# Exploring replacements in a minibinder against a Bacteroidaceae pyrophosphokinase

The target is 2-amino-4-hydroxy-6-hydroxymethyldihydropteridine pyrophosphokinase from Bacteroidaceae, possibly a single domain of it.

Target sequence: MGISLFIRTFAEVNDRTMNCSHECLICLGSNKDGVLRLKTAEYMLEELFPGIHWGRILTTIPEGTDFPALYMNRAARLYTAMSPEVLQDCLKDIERRNGRTPDDKQRGIVALDIDLLTYDGRILRPKDWDKHYVQQALEAL

Starting binder sequence: SLEEQLEIYQEGYVKNQADLKEYQAKKAANPGSRRAQKREGDLIDFAHEVIQFDEEDIAAVKARM

Structure prediction before any mutation:
Amino acid sequence: MGISLFIRTFAEVNDRTMNCSHECLICLGSNKDGVLRLKTAEYMLEELFPGIHWGRILTTIPEGTDFPALYMNRAARLYTAMSPEVLQDCLKDIERRNGRTPDDKQRGIVALDIDLLTYDGRILRPKDWDKHYVQQALEAL
Amino acid sequence: SLEEQLEIYQEGYVKNQADLKEYQAKKAANPGSRRAQKREGDLIDFAHEVIQFDEEDIAAVKARM
């Protein structure tokens, strides 16, 4: 099952509404092969959400972890008719297709994280929202 | 510690430069493929942007040491 089929399936859902009314903020992160992982995810997200707007890329070192590694983060603003639940499932599928595994996560390796931060201005991840790197990424939109 | 941060940034910098060379090689190896030219070209551009941030981060840490 290839990335093309995945994109076509979710793009068909988005196309049927044709009216992308909900503004969402997301944040991508990676600490392994981030150039490849972020760019591949960006292709997928640009196909699904043509009006998506990307912030500047940031690199950070997370504090308070046993597995310090250089992280790449990038926020985006997108518009969609998807519900928050459907959008979250879509974002999780993108993570899995970009090499995210539970085994790597237990070792502190994150090929790709995509966090849905807000939906129509509602903060969905308040613990993540308060983190410094998230606010820096959002300021770079 | 700042020394640990510097090591991590420097390791990322070296990795990103190696990946840049890999993307450049893949682009050069596939001159007749429009898909490869676009894909590797975009990765090259993105890698240059990331490397610039790596350089800024390294300089900033060194300035605080």
């Amino acid at each position: 099952m290839g990335i093309s089929l995945f994109i076509r399936t979710f793009a068909e859902v988005n196309d049927r509404t044709m009216n992308c009314s909900h503004e969402c903020l997301i944040c991508l992160g990676s600490n392994k092969d981030g150039v490849l992982r972020l760019k591949t995810a960006e292709y997928m997200l640009e196909e699904l959400f043509p009006g998506i707007h990307w912030g500047r890329i940031l690199t950070t070192i997370p504090e308070g972890t046993d597995f310090p590694a250089l992280y790449m983060n990038r926020a985006a603003r997108l518009y969609t008719a998807m519900s928050p639940e459907v959008l979250q499932d879509c974002l999780k599928d993108i993570e899995r297709r970009n090499g995210r595994t539970p085994d790597d996560k237990q070792r502190g390796i994150v090929a790709l994280d995509i966090d849905l931060l807000t939906y129509d201005g509602r903060i969905l991840r308040p613990k993540d929202w308060d983190k410094h790197y998230v606010q820096q990424a959002l300021e770079a939109l | 510690s700042l020394e640990e941060q510097l090591e991590i940034y420097q390791e990322g910098y070296v990795k990103n430069q190696a990946d840049l060379k890999e993307y450049q090689a893949k682009k050069a190896a596939n001159p007749g493929s429009r898909r490869a030219q676009k894909r590797e070209g975009d990765l090259i551009d993105f890698a240059h942007e990331v490397i610039q941030f790596d350089e800024e981060d390294i300089a900033a840490v060194k300035a605080r040491m």

Every structure and outcome described here is a model's prediction, and none comes from an experiment.

## Mutant 1: D42->F and F53->E

The starting design is the first parent, the design a mutant is built from and compared with. On its second helix, D42 rests against target Y43 and hydrogen-bonds to it, while F53 lies against target R56 and I57.

The double mutant is predicted to bind the target far worse. It has no reliable placement, so there are no new contacts to read. Losing the hydrogen bond, the aromatic packing or both could be responsible.

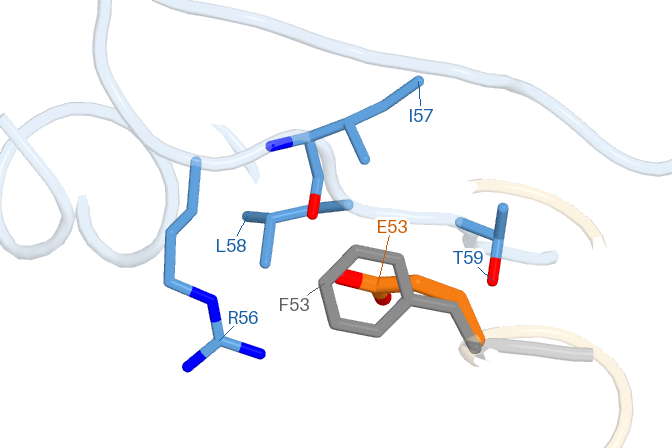
F53->E overlaid on the parent's pose, with the old side chain in gray, the new one in orange, and target R56, I57, L58 and T59 in blue. Here and below, any dashes link polar atoms that lie close in one sampled model; the description keeps to bonds found in a majority of the models.

## Mutant 2: Y9->L and R39->E

Binder Y9, on helix 1, packs against target I61 and L70. Binder R39, on helix 2, only grazes target L36, T40 and Y43.

This pair of changes seems to hurt predicted binding. L9 just brushes target T59 and L70, E39 has no lasting partner, and binder I8 loses touch with target P68. Leucine may fill the space less well than a ring, although the charge reversal could also contribute.

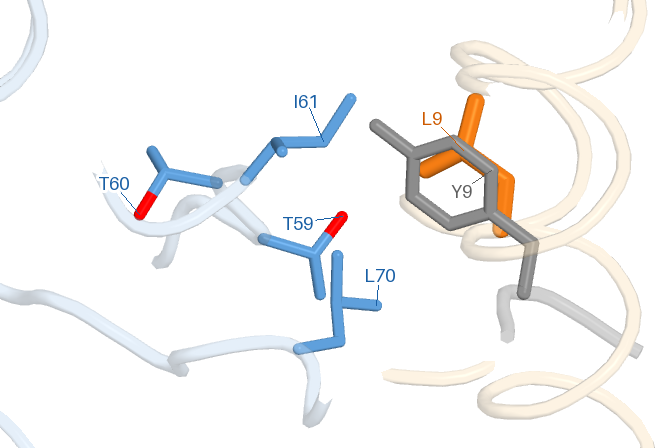
Y9->L beside target T59, T60, I61 and L70.

## Mutant 3: F46->W

Binder F46 sits midway along helix 2, against target V35, L38, K39 and I57.

The predicted effect of F46->W is strongly unfavorable for binding. The model cannot place this mutant with confidence. Tryptophan keeps the aromatic character, so the likely problem is that its larger ring system does not fit.

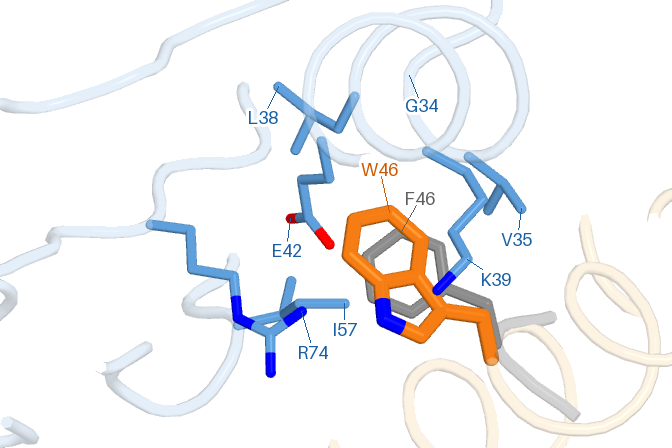
F46->W among target V35, L38, K39, I57 and their neighbors.

## Mutant 4: R39->K

This replacement keeps the positive charge of binder R39, which makes glancing contact with target L36, T40 and Y43.

The computed verdict on R39->K is roughly neutral for binding, and the parent stays. The lysine makes no persistent contact with the target, which suggests that the arginine's light touch contributes little.

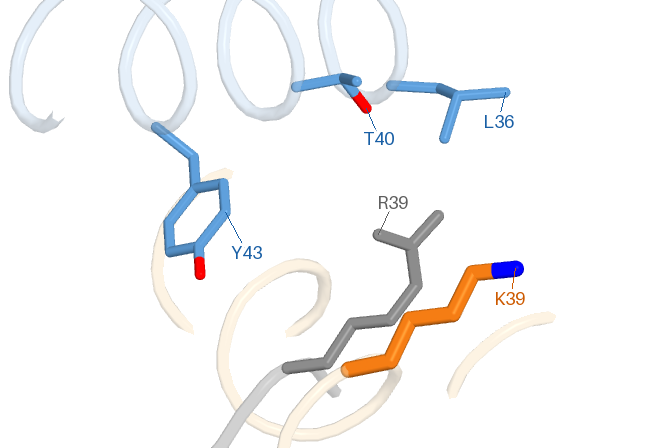
R39->K near target L36, T40 and Y43.

## Mutant 5: Q5->K and Y9->L

Both positions are on binder helix 1, where Q5 leans on target I61 and Y9 covers target I61 and L70.

This variant is expected to bind the target worse. K5 still reaches I61, but L9 keeps only a faint contact with L70. Both mutants containing Y9->L lose packing and fare worse, which points toward the leucine, though neither tests it alone.

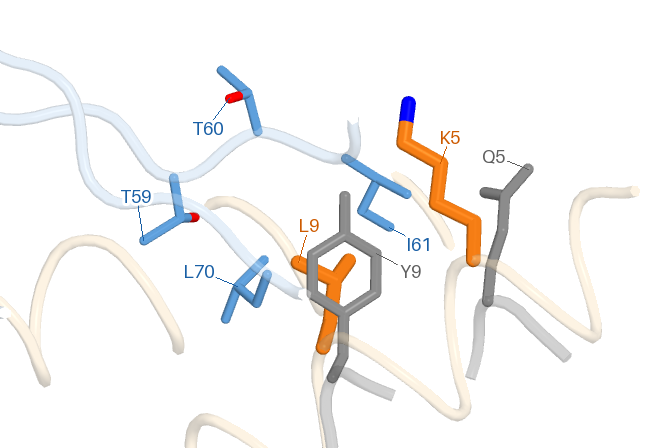
Q5->K and Y9->L with target T59, T60, I61 and L70.

## Mutant 6: Y9->F and F53->S

Binder Y9, lying against target I61 and L70, gives up its hydroxyl. Binder F53, lying against target R56 and I57, trades its ring for a small polar side chain.

The combined change seems to help in the prediction, and this mutant becomes the parent. F9 preserves the packing, while S53 hydrogen-bonds to both the backbone and side chain of target T59. Binder D54 also bonds to T59, and binder F46 reaches target R74. Binder E49 leaves target I57 for a salt bridge with R74, and binder D19 no longer sits close to the like charge of target D33.

Serine plausibly lets helix 2 settle against the polar groups of the target strand, but the gain belongs to the two replacements together.

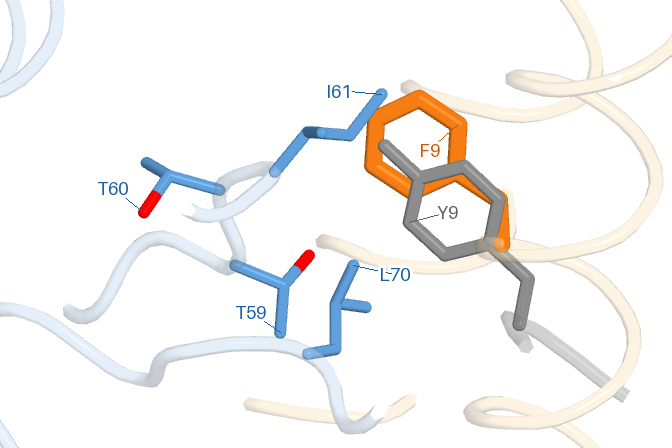
Y9->F beside target T59, T60, I61 and L70.

## Mutant 7: L43->N

Binder L43 nestles against V35, L36 and K39 on a target helix.

The modelled effect of L43->N is highly unfavorable for binding, and no dependable pose emerges. Asparagine is similar in size to leucine, but its polar amide is probably a poor match for this largely nonpolar patch.

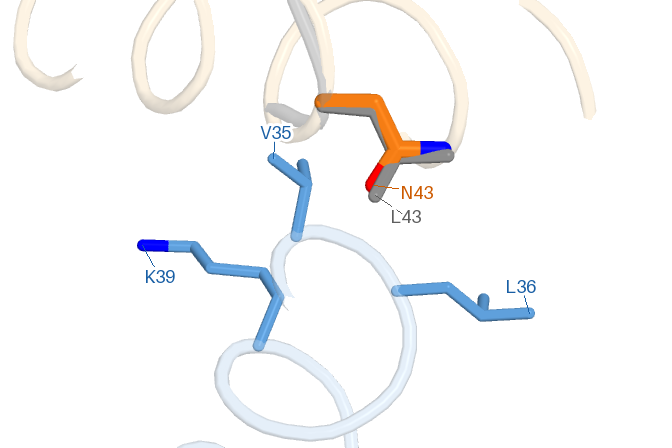
L43->N overlaid on the parent's pose, with target V35, L36 and K39.

## Mutant 8: I8->V

In the current parent, binder I8 touches the target loop residues I61 and L70. Valine is one carbon smaller.

The prediction rates I8->V as destabilizing for binding. V8 touches the same residues, so the contacts do not explain the loss. A looser fit is one possibility.

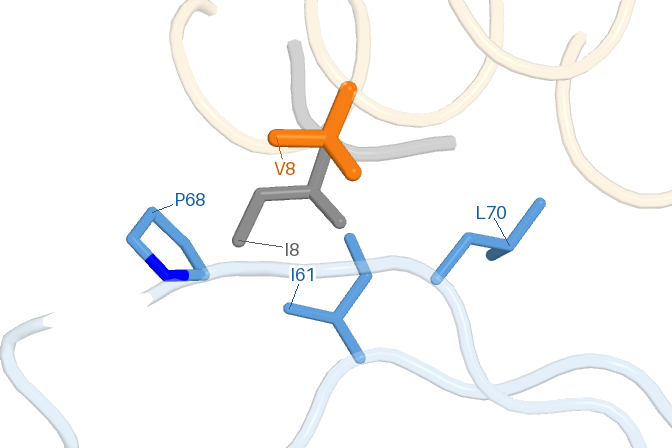
I8->V with target I61, P68 and L70.

## Mutant 9: E49->R

This replacement reverses the charge of binder E49, which forms a salt bridge with target R74.

The E49->R variant is predicted to bind worse. R49 lies near the positive charges of target K39 and R74, and binder F46 loses its contact with R74. Turning an attraction into a repulsion is the likely cost.

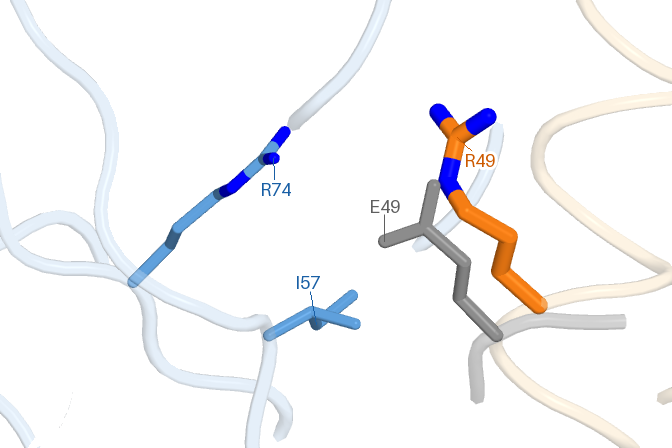
E49->R beside target I57 and R74.

## Mutant 10: F46->S

Binder F46 now spans target V35, L38, K39, I57 and R74. Serine removes the ring entirely.

The F46->S change seems to help predicted binding greatly, and it is carried forward in a new parent. S46 only skims V35, K39 and I57. Farther along the helix, however, binder E49 gains a hydrogen bond to the backbone of target I57, and binder S53 comes to rest against target L58.

The ring may have been propping helix 2 away from the target strand, a reading that also fits the poor result with tryptophan. A residue can touch much of the target and still hinder its neighbors.

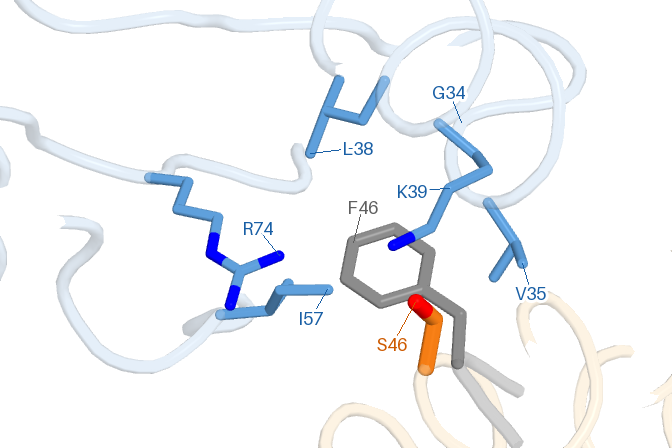
F46->S among target G34, V35, L38, K39, I57 and R74.

## Mutant 11: A47->V

Binder A47, on helix 2, is just within reach of target V35. Valine adds two methyl groups.

For A47->V, the computed effect on binding is very unfavorable. V47 does pack against V35, but binder Y23 loses that same partner and binder F9 loses target T60. The added bulk probably displaces helix 1, outweighing the local gain.

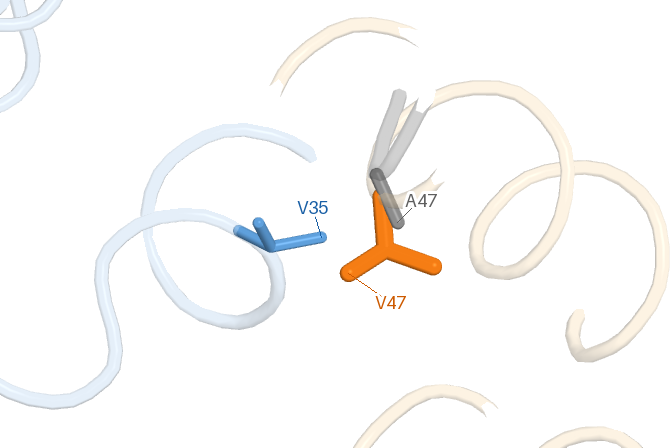
A47->V next to target V35.

## Mutant 12: D42->M

Binder D42 lies along target K39 and hydrogen-bonds to target Y43.

The modelled verdict on D42->M is severely destabilizing for binding. The mutant's position on the target is uncertain. Methionine, like the phenylalanine tried earlier, lacks the carboxylate, which probably suits a site offering a tyrosine hydroxyl and a nearby positive charge.

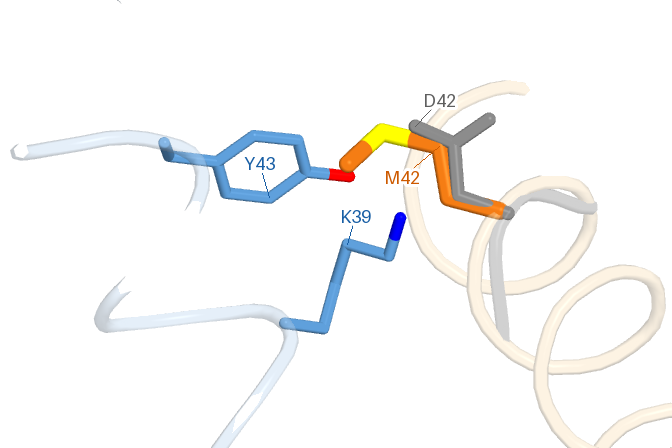
D42->M overlaid on the parent's pose, with target K39 and Y43.

## Mutant 13: V50->W

Binder V50 meets the nonpolar side chains of I57 and M72 on the target's strands.

The V50->W variant is computed to bind the target far worse. W50 keeps those partners and adds target V35, L38 and L58, while binder K15 gains a salt bridge with target D33. Meanwhile, binder F9 shifts from target T60 to T59, binder D42 moves its packing from target K39 to Y43, and binder E49 loses its bond to the I57 backbone. The large ring appears to wedge the interface into a poorer arrangement despite its extra contacts.

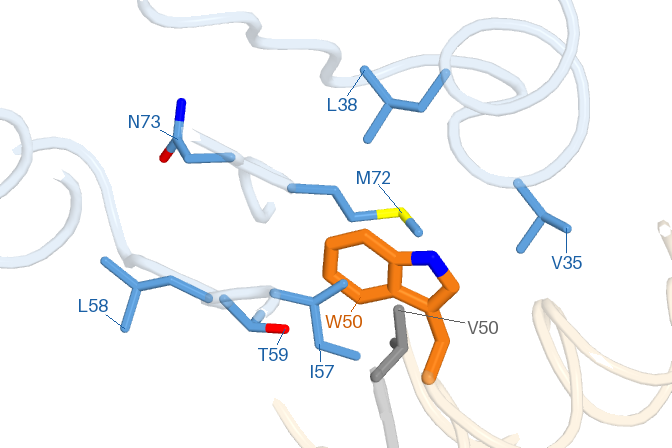
V50->W among target V35, L38, I57, L58, M72 and their neighbors.

## Mutant 14: E49->F

Binder E49 now holds both the salt bridge to target R74 and a hydrogen bond to the backbone of target I57.

The E49->F change seems to hurt modelled binding badly, leaving no trustworthy pose. Phenylalanine's side chain can make neither interaction. Together with the arginine result, this suggests that the site needs the acidic group.

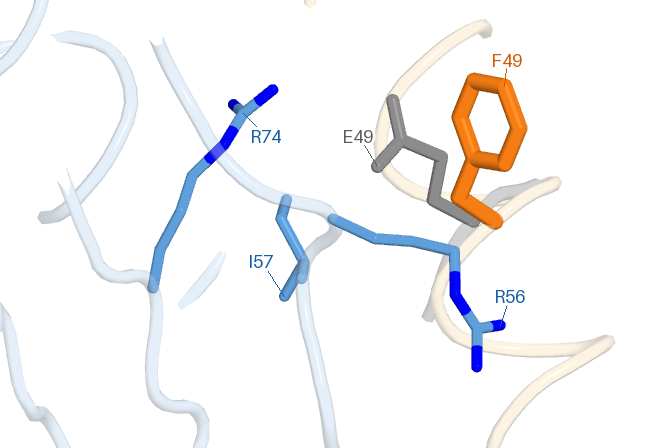
E49->F overlaid on the parent's pose, with target R56, I57 and R74.

## Mutant 15: K21->R and D57->N

Binder K21, on helix 1, has no regular partner on the target. Binder D57, late in helix 2, hydrogen-bonds to target T59.

The predicted effect of the pair is favorable for binding, and both replacements join the parent. R21 likewise stays unengaged, while N57 bonds to the backbone of T59 as well as its side chain. Binder D54 adds packing and a backbone hydrogen bond with T59, and binder E49 packs against target I57. Binder S53 stops packing against T59 but keeps its hydrogen bonds.

Unlike a charged aspartate, asparagine can donate hydrogen bonds as well as accept them, which may suit an exposed strand. A contribution from R21 cannot be excluded.

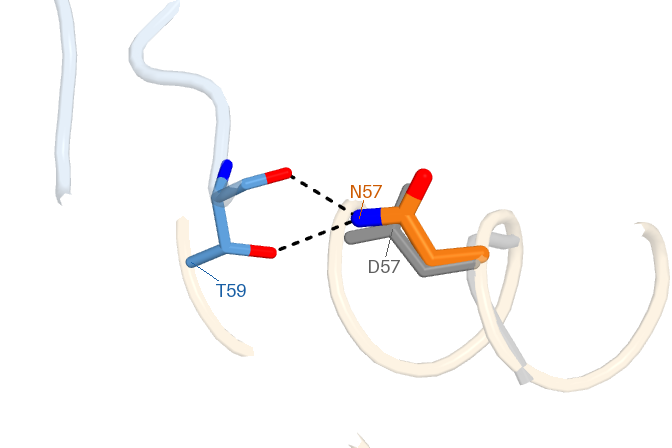
D57->N beside target T59.

## Mutant 16: E49->R and E56->R

Binder E49 engages target I57 and R74, and binder E56 forms a salt bridge with target R56. Both charges are reversed here.

The model's verdict is that the pair destabilizes binding. The binder adopts a different pose, in which R49 rests on target V35 and its own R56 finds no stable partner. Presenting arginines to the target's arginines probably disfavors the earlier arrangement.

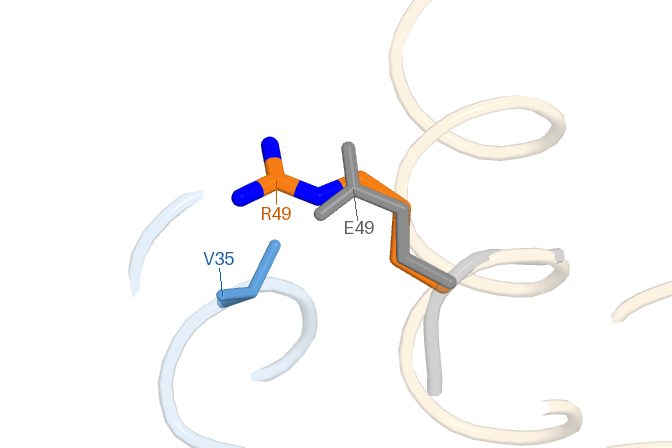
E49->R with target V35, the parent overlaid on the mutant's pose.

## Mutant 17: N16->V and E56->Y

Binder N16, on helix 1, lightly brushes target T59, L70 and M72. Binder E56 pairs with target R56.

This variant is expected to bind the target far worse, and the model settles on no clear pose. Tyrosine cannot keep the salt bridge, and the branched valine may fit poorly at position 16, but their effects cannot be separated.

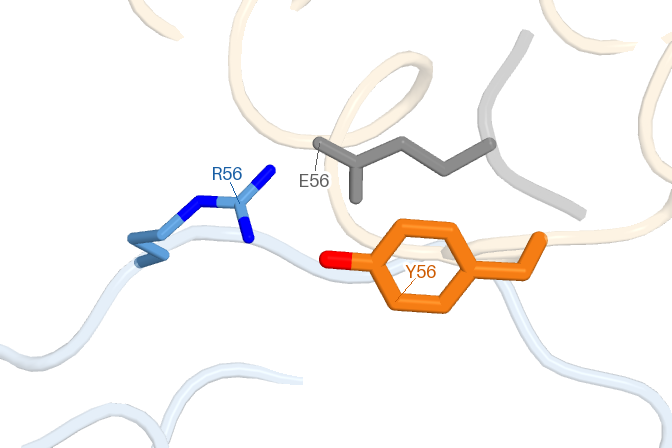
E56->Y overlaid on the parent's pose, with target R56.

## The resulting design: Y9->F, K21->R, F46->S, F53->S and D57->N

Mutant 15 is the best design overall and includes the replacements from mutants 6 and 10. It is predicted to bind far better than the starting design, and its interface is modelled with confidence.

Final binder sequence: SLEEQLEIFQEGYVKNQADLREYQAKKAANPGSRRAQKREGDLIDSAHEVIQSDEENIAAVKARM

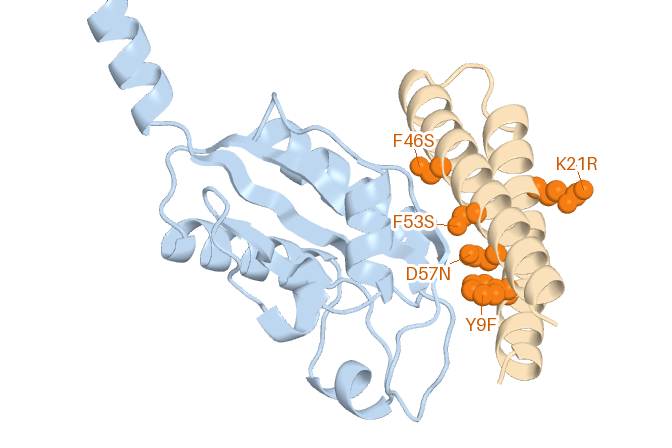
The whole final complex, with the target in pale blue, the binder in pale orange and the replaced side chains as orange spheres.

## What this target wants from a binder

On binder helix 1, the predictions favor nonpolar packing against target I61 and L70, with isoleucine at position 8 and an aromatic ring at 9, flanked by Q5. Mutants with smaller side chains at 8 or 9 fare worse. Against the target helix, they favor a hydrophobic L43, which shares target V35 with binder Y23, and a carboxylate at position 42 for target Y43.

Along the target strand, the predictions favor polar partners. Binder S53, D54 and N57 hydrogen-bond to target T59, while the acidic binder residues E49 and E56 pair with target R74 and R56 respectively. The evidence is firmer for E49, since E56 is never replaced alone.

In the middle of helix 2, the predictions favor compact side chains: serine at 46, alanine at 47 and valine at 50. They argue against adding bulk there even when it creates contacts, against making position 43 polar, and against removing the acidic groups at 42 and 49.